Substitutions in a minibinder against a CopC domain-containing protein

The starting design was a 71-residue minibinder that lay against its target, a CopC domain-containing protein, with both of its helices. All structures and effects on binding reported here came from computation, not from experiment.

Target sequence: MKNFGTFQKAIALAVGLSLSASLAMAHEGKMMTMPANGATVAANTKVMHLMFDAPMKITTVTMTDPRGKTMKVKGPAANQAVKVWEGQLPRLAAGAYKIDWRGMSPDGHAMNGTFGFNVGR

Starting design: SLYALWYERLQVLVPLWDKYTELWRRLEAAEGDEEREAELRRAIRKVKRKMAKVVAELAEIQILIAEEENQ

The two are predicted to dock like this:
């Protein structure tokens, strides 16, 4: 049996840190991620989000698992400019994950970013 | 379902994010107008608090989903 109280405290702490980090990163109102950079989430987290201040054509999103293996994250195709990009996640083993994304802004400039999150047991 | 509830709360977050990003853009455009800057900063704080509440709700629903899957 998992220690439910400890698990909830870890998620609550991670959510609090994620919220603060997300809103700090959103200080200029440019971008927000869910999970936030450095957040801890549950293994059954099914989706991730990139939220932008203007529609973005996302060309690639890759996830690097704790073993260093990479995979593409499925989401809206690059011919669809979106302000909220929802990516589908597989079942996640515990550990540290990294997301790398690339896209194109409305004025045609290439954009990219990286953030990480942790999966708890 | 808990997934349906989660997506319903996400739909609340999206327009708040839109408002938040617009308020920041307006704040940048209002540089030098101290009264307008103060008003916009108050509006930004108000939206930020609303967003914070919704993000916390999303996280709590995610915990409940995890608990169901571990049953």
């Amino acid at each position: 049996m998992k220690n439910f109280g400890t698990f909830q405290k870890a998620i609550a702490l991670a959510v609090g840190l994620s919220l603060s980090a997300s809103l700090a990163m959103a200080h200029e109102g440019k971008m927000m991620t869910m999970p936030a950079n450095g957040a801890t989430v549950a293994a059954n987290t099914k989706v991730m989000h990139l939220m932008f201040d203007a529609p973005m054509k996302i060309t690639t999103v890759t996830m690097t698992d704790p073993r260093g293996k990479t995979m593409k994250v499925k989401g809206p195709a690059a011919n669809q400019a979106v302000k909220v990009w929802e990516g589908q996640l597989p079942r996640l083993a515990a550990g540290a994950y990294k997301i790398d994304w690339r896209g194109m802004s409305p004025d045609g400039h290439a954009m990219n970013g990286t953030f990480g999150f942790n999966v708890g047991r | 379902s808990l997934y349906a509830l989660w997506y319903e709360r996400l739909q609340v977050l999206v327009p708040l994010w839109d408002k938040y990003t617009e308020l920041w853009r307006r704040l940048e455009a209002a540089e030098g107008d101290e009264e307008r800057e103060a008003e916009l900063r108050r509006a930004i704080r108000k939206v930020k608090r609303k967003m914070a509440k919704v993000v916390a709700e999303l996280a709590e629903i995610q915990i409940l989903i995890a608990e169901e899957e571990n049953q």

On helix 1, binder Trp17 rested against target Gly29 through Met32, Met51 and Phe52, and hydrogen-bonded to the Phe52 backbone. Binder Trp6, Leu10, Leu13 and Val14 covered the target strand residues Val47, His49, Met51 and Val84, while binder Tyr20, Thr21 and Trp24 met the target loops at Glu28, Gly29 and Asp53. Binder Tyr7 and Asp18 made polar contacts with target Glu86 and Lys83, respectively. Helix 2 ran along the target's N-terminal segment, and its far end reached target Asn44, Lys46 and Arg91. Each mutant was made from, and compared with, the best design up to that point, called the reference. All substitutions were in the binder.

The substitution p.Glu69Leu was evaluated, and the mutant was predicted to bind more weakly than the reference. Near the end of helix 2, Glu69 had hydrogen-bonded to target Asn44 and formed salt bridges with target Lys46 and Arg91. The mutant could not be placed reliably on the target, but leucine can make neither kind of bond and was probably a poor match for this polar patch. Glu69 was retained.

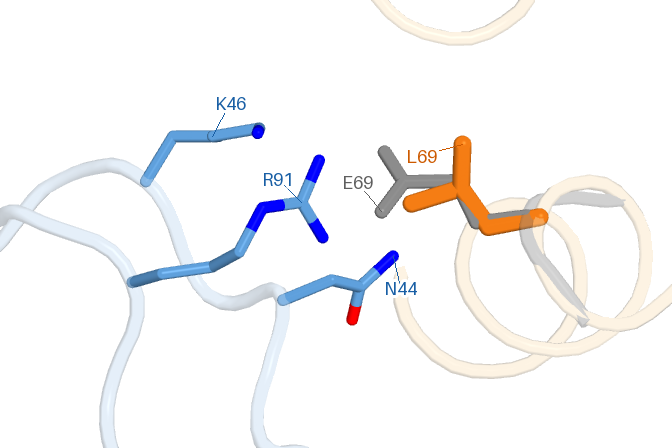
The p.Glu69Leu mutant laid onto the earlier design's pose, with the old side chain in gray, the new one in orange, and target Asn44, Lys46 and Arg91 in blue. Throughout, dashed lines are the polar contacts of just the one model drawn; a bond that most other predictions lack is treated as absent in the text.

In the model, p.Tyr7Met seemed to diminish affinity. Tyr7, early in helix 1, had leaned against target Glu86 and hydrogen-bonded to it. No dependable arrangement emerged for the mutant, which was discarded. Methionine has no donor to offer a carboxylate, so the loss of a polar partner for Glu86 was a plausible cause.

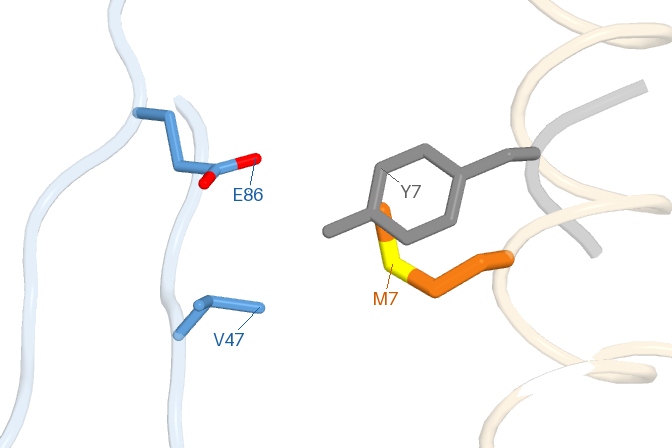
The p.Tyr7Met substitution beside target Val47 and Glu86.

Next, p.Tyr20Val was examined, and predicted binding was diminished by it. Tyr20 of helix 1 had lain against target Gly29, where the lack of a side chain lets a ring approach the loop backbone. Short, branched valine may have failed to reach that surface, and it is also less suited to a helix. The mutant's position on the target was uncertain, and tyrosine was kept.

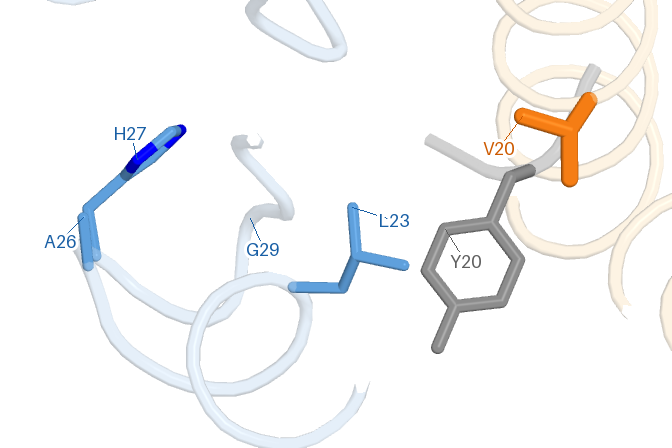
The p.Tyr20Val substitution with target Leu23, Ala26, His27 and Gly29.

When p.Asp18Asn was made, computed binding went down. Asp18, in the middle of helix 1, had formed a salt bridge with target Lys83. Asparagine has nearly the same shape but is neutral, which suggested that the negative charge was useful here. The modelled complex was too uncertain to show new contacts, and the reference stood.

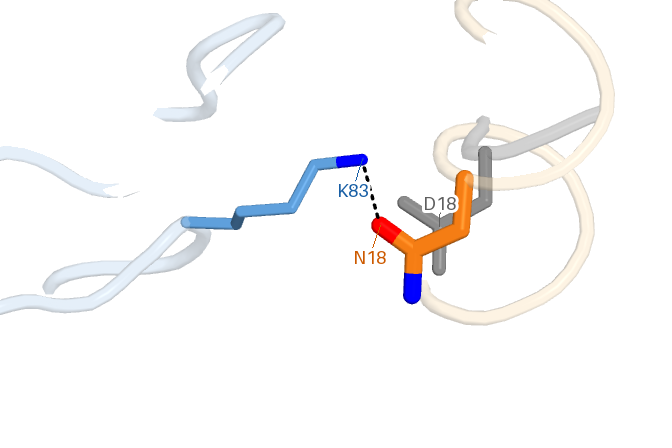
The p.Asp18Asn substitution near target Lys83.

Evaluation of p.Tyr20Gln gave a binder expected to bind more weakly than the reference. The contact between Tyr20 and target Gly29 was again at stake, and again the mutant had no trustworthy placement. Glutamine is longer than valine and comfortable in a helix, so the two results together pointed to the missing tyrosine ring as the likelier cause. The substitution was dropped.

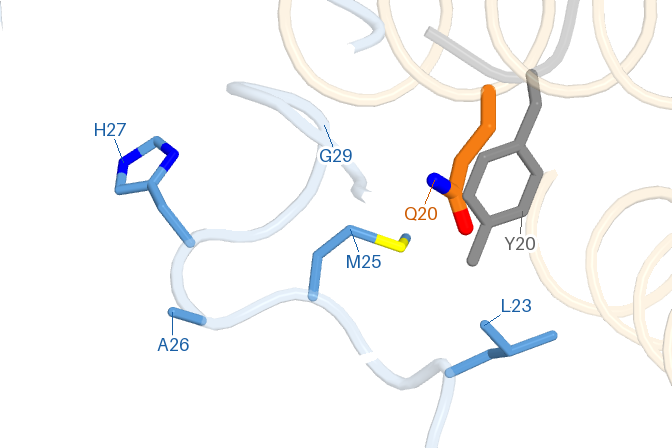
The p.Tyr20Gln substitution with target Leu23, Met25, Ala26, His27 and Gly29.

The pair p.Leu10Phe + p.Ile65Met seemed to enhance predicted affinity greatly. In helix 1, Leu10 had contacted only target His49, whereas phenylalanine spread across target Met34, His49 and Met51. In helix 2, Met65 settled against target Asn44, which isoleucine had merely grazed. Binder Gln62 gained contact with target Val41 and a hydrogen bond to the backbone of target Ala42, and binder Asn70 bonded to the backbone of target Arg121. Binder Glu69 lost its salt bridge to target Lys46. A broad ring plausibly covered the histidine and methionines better, although this mutant alone could not divide the credit. It became the reference.

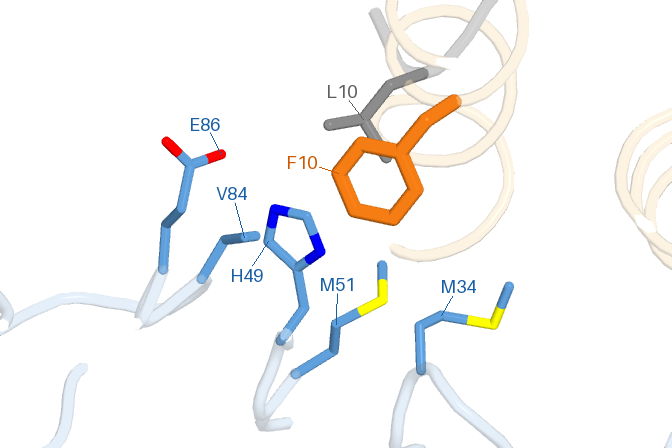
The p.Leu10Phe substitution among target Met34, His49, Met51, Val84 and Glu86.

On that background p.Tyr7Arg was examined, and modelled binding was enhanced by it. The tyrosine's hydrogen bond to target Glu86 gave way to a salt bridge. Binding was predicted to improve even though binder Gln62 lost its contacts with target Val41 and Ala42, and binder Met65 eased away from target Asn44. Taken with the methionine result, this suggested that Glu86 favored a hydrogen-bond donor, preferably a positive one. Arg7 was carried forward.

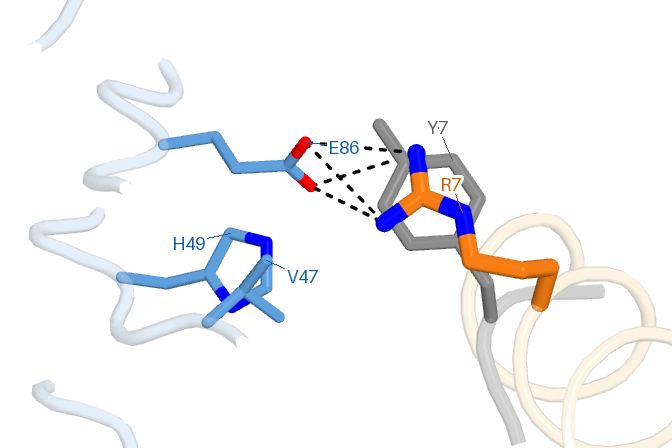
The p.Tyr7Arg substitution with target Val47, His49 and Glu86.

With p.Phe10Gln + p.Thr21Lys in place, predicted binding went down sharply. Phe10 had been resting on target Met34, His49 and Val84. Thr21, further along helix 1, had touched target Gly29 and Asp53 and hydrogen-bonded to target Lys83. The mutant found no convincing position and was rejected. Removing the ring, bringing a positive charge near Lys83, or both could have been responsible.

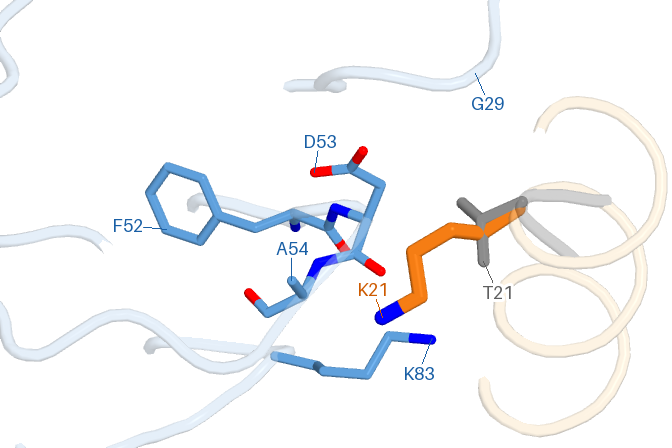
The p.Thr21Lys substitution, with the mutant laid onto the earlier design's pose, beside target Gly29, Phe52, Asp53, Ala54 and Lys83.

The mutant p.Pro15Ala was evaluated and was predicted to bind more strongly than the reference. Neither residue kept a consistent contact with the target, but the binder shifted. Its Gln62 gained hydrogen bonds to the side chain and backbone of target Asn44, while its Tyr3 left target Lys46 and its Phe10 left target Met34. Proline interrupts the backbone hydrogen bonding of a helix, so alanine may have acted indirectly by making helix 1 more regular. This mutant became the reference.

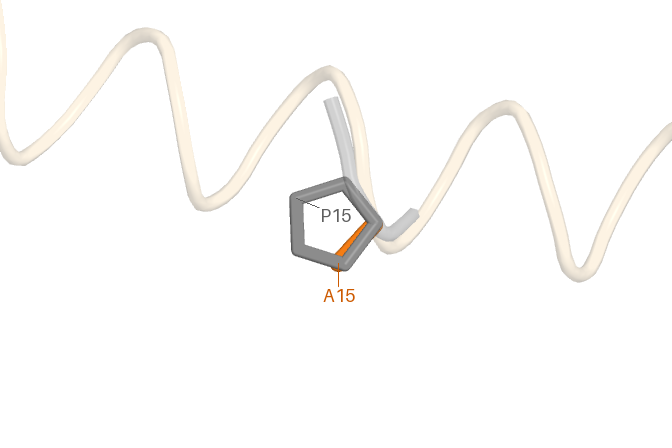
The p.Pro15Ala substitution, with no target residue close enough to be drawn.

On its own, p.Phe10Gln seemed to diminish computed affinity severely. Phenylalanine had covered target His49 and Val84, whereas glutamine reached only His49. The binder moved, bringing its Leu13 onto target Met32 and breaking the hydrogen bonds between its Gln62 and target Asn44. A flexible, polar amide was apparently a poor replacement for a ring on this largely nonpolar strand surface. That may also have explained the loss in the earlier pair, leaving the effect of binder Lys21 unknown. Phe10 stayed.

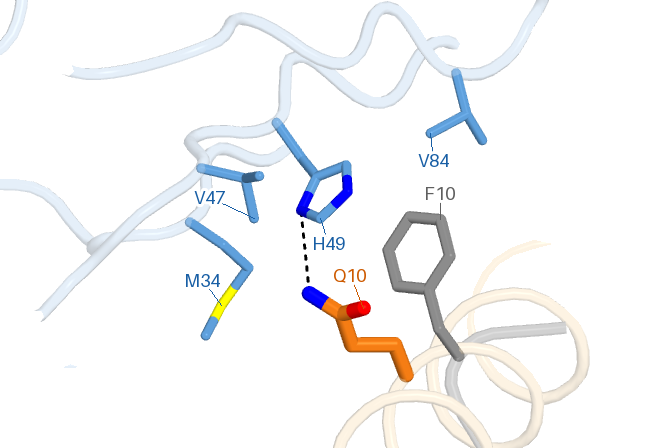
The p.Phe10Gln substitution with target Met34, Val47, His49 and Val84.

The reversion p.Met65Ile was then examined, and predicted binding was essentially unaffected. Both side chains only brushed target Asn44. This implied that phenylalanine had supplied most of the gain from p.Leu10Phe + p.Ile65Met, although the background had changed since. The reference kept Met65.

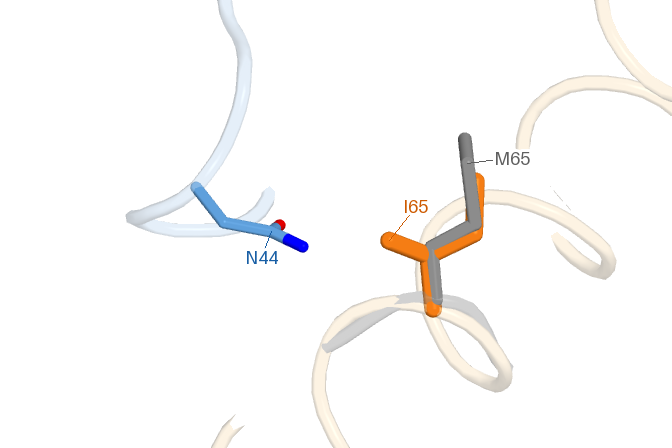
The p.Met65Ile substitution next to target Asn44.

When p.Ile63Arg was introduced, modelled binding stayed about level. In the reference, Ile63 of helix 2 no longer had a lasting target contact, and arginine made none either. The binder repositioned so that its Leu13 met target Met32, and its Tyr20 touched target Ala26 and hydrogen-bonded to that residue's backbone. These additions brought no evident benefit, and the substitution was not adopted.

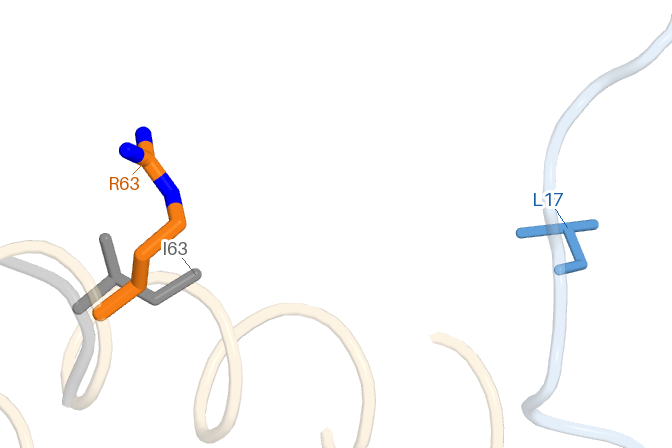
The p.Ile63Arg substitution near target Leu17.

Evaluation of p.Thr21Leu gave a binder predicted to bind far more weakly than the reference. Threonine had sat against target Asp53, and leucine contacted both Asp53 and target Lys30 in an altered pose. Binder Trp17 and Tyr20 both lost target Gly29, and binder Trp24 exchanged target Glu28 for Lys30. New contacts from binder Leu13 to target Met32 and from binder Tyr20 to target Leu23 did not compensate. A bulkier, nonpolar side chain between charged residues probably unseated the neighboring rings from the target loop. Thr21 was retained.

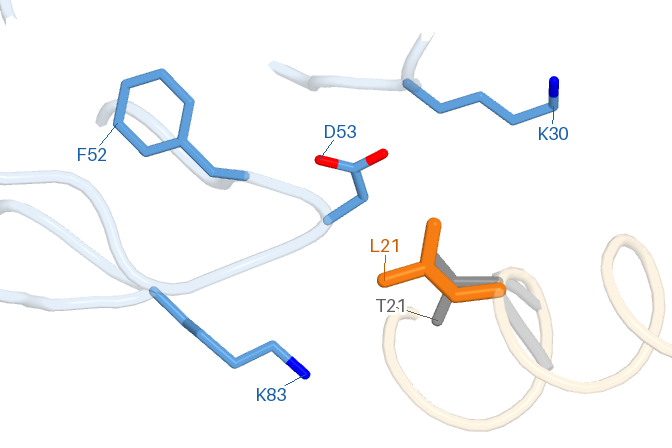
The p.Thr21Leu substitution, with the old binder laid onto the new pose, beside target Lys30, Phe52, Asp53 and Lys83.

The substitution p.Glu69Asp seemed to leave predicted affinity intact. Glutamate had lain against target Asn44 and, in this reference, formed a salt bridge with target Lys46. The shorter aspartate instead hydrogen-bonded to Asn44. Set beside the leucine result, this suggested that an acidic or polar side chain mattered more than that particular salt bridge. The reference was unchanged.

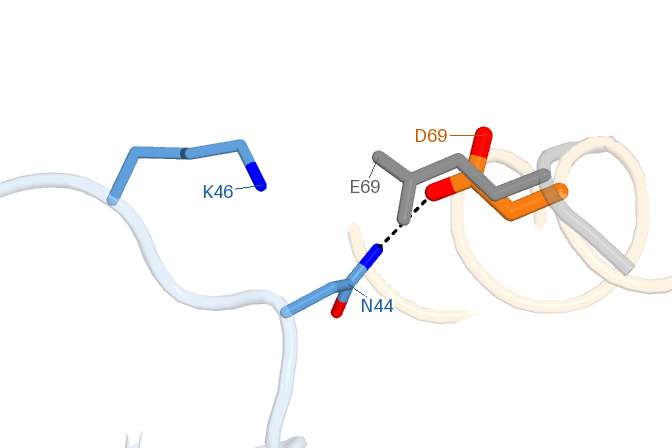
The p.Glu69Asp substitution with target Asn44 and Lys46.

Next, p.Phe10Tyr + p.Met65Ser was examined, and computed binding was greatly diminished. Tyrosine stayed on target His49, hydrogen-bonded to it and reached target Met34, but lost the phenylalanine's contact with target Val84. Serine hydrogen-bonded to target Asn44, which methionine had only skimmed. The binder shifted, and its Leu13 traded target Met51 for Met32. The added hydroxyl at position 10 may have displaced helix 1, but a cost from serine could not be excluded. Despite the new hydrogen bonds, neither substitution was kept.

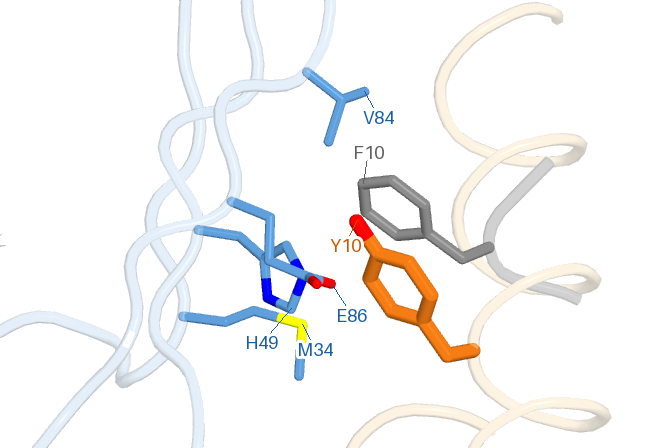
The p.Phe10Tyr substitution among target Met34, His49, Val84 and Glu86.

When p.Asp18Glu + p.Ala52Leu was made, expected binding stayed roughly where it was. Glutamate did not maintain the aspartate's salt bridge to target Lys83. In helix 2, leucine lightly touched target Leu19 and Ser20, where alanine had made no regular contact. As the pose changed, binder Val55 met target Leu19, binder Ile63 met target Ile11, and binder Leu13 left target Met51. Unlike asparagine, glutamate preserved the charge at position 18, which may have sufficed, or the helix 2 contacts may have offset a loss. The pair was not carried forward.

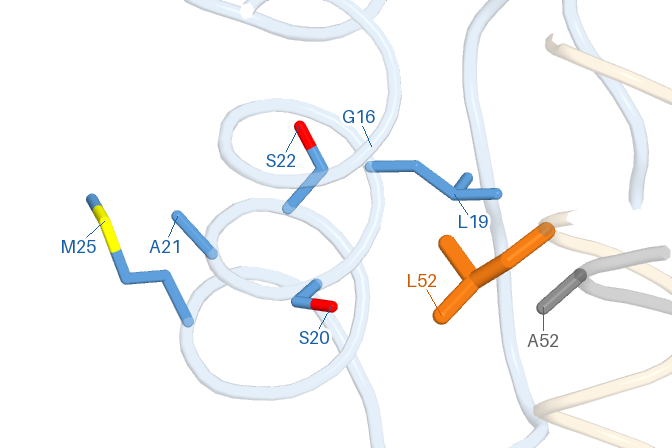
The p.Ala52Leu substitution with target Gly16, Leu19, Ser20, Ala21, Ser22 and Met25.

The mutant p.Val55Ile was evaluated and was predicted to bind about as strongly as the reference. Val55 of helix 2 had rested on target Met34, while the larger isoleucine made only glancing contact with target Met32 and Met34. Binder Leu13 moved from target Met51 to Met32. Binder Arg25 gained a hydrogen bond to the backbone of target Asp53 but came close to the like charge of target Lys83. These changes may have cancelled out, and valine was retained.

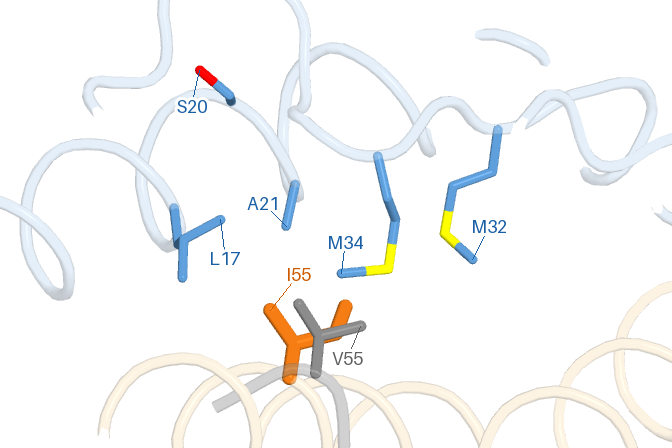
The p.Val55Ile substitution with target Leu17, Ser20, Ala21, Met32 and Met34.

The best design overall carried p.Tyr7Arg + p.Leu10Phe + p.Pro15Ala + p.Ile65Met. It was predicted to bind far more strongly than the starting design, and its interface was modelled with confidence.

Final design: SLYALWRERFQVLVALWDKYTELWRRLEAAEGDEEREAELRRAIRKVKRKMAKVVAELAEIQILMAEEENQ

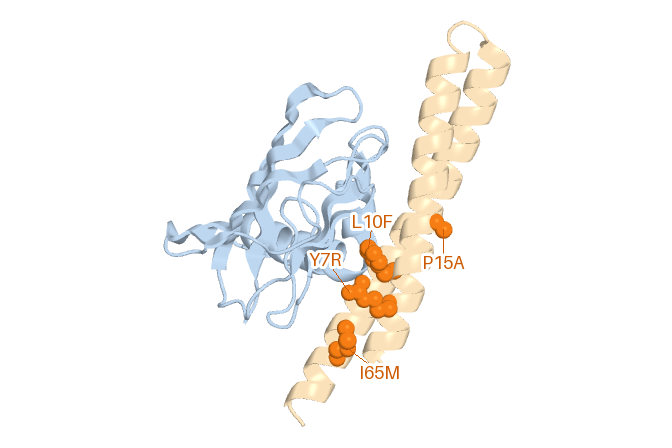
The whole final complex, with the target in pale blue, the binder in pale orange, and the side chains that differ from the start as orange spheres.

Overall, the predictions favored a binder whose first helix laid aromatic and other nonpolar side chains across the target's strands and the adjoining loop. They favored phenylalanine at position 10, against target His49 and Val84, tyrosine at 20, over target Gly29, and the small, polar threonine at 21, beside target Asp53. Binder Leu13, Val14, Trp17 and Trp24 completed this face, with Trp17 making the broadest contact, although none of them was varied. Around it, the predictions favored complementary charges: arginine at 7 for target Glu86, an acid at 18 near target Lys83, and either acid at 69 near target Asn44 and Lys46. Binder Glu28 also paired with target Lys30, and binder Gln62 hydrogen-bonded to target Asn44, both untested. Alanine was preferred to proline at 15, while helix 2 positions 55, 63 and 65 tolerated the single substitutions tried.

The predictions disfavored glutamine at 10, valine or glutamine at 20, leucine at 21 or 69, methionine at 7 and neutral asparagine at 18. Tyrosine at 10 was also suspect, though it was tried only alongside serine at 65. Added contacts did not in themselves improve predicted binding, least of all when the rings of helix 1 lost their places on the target.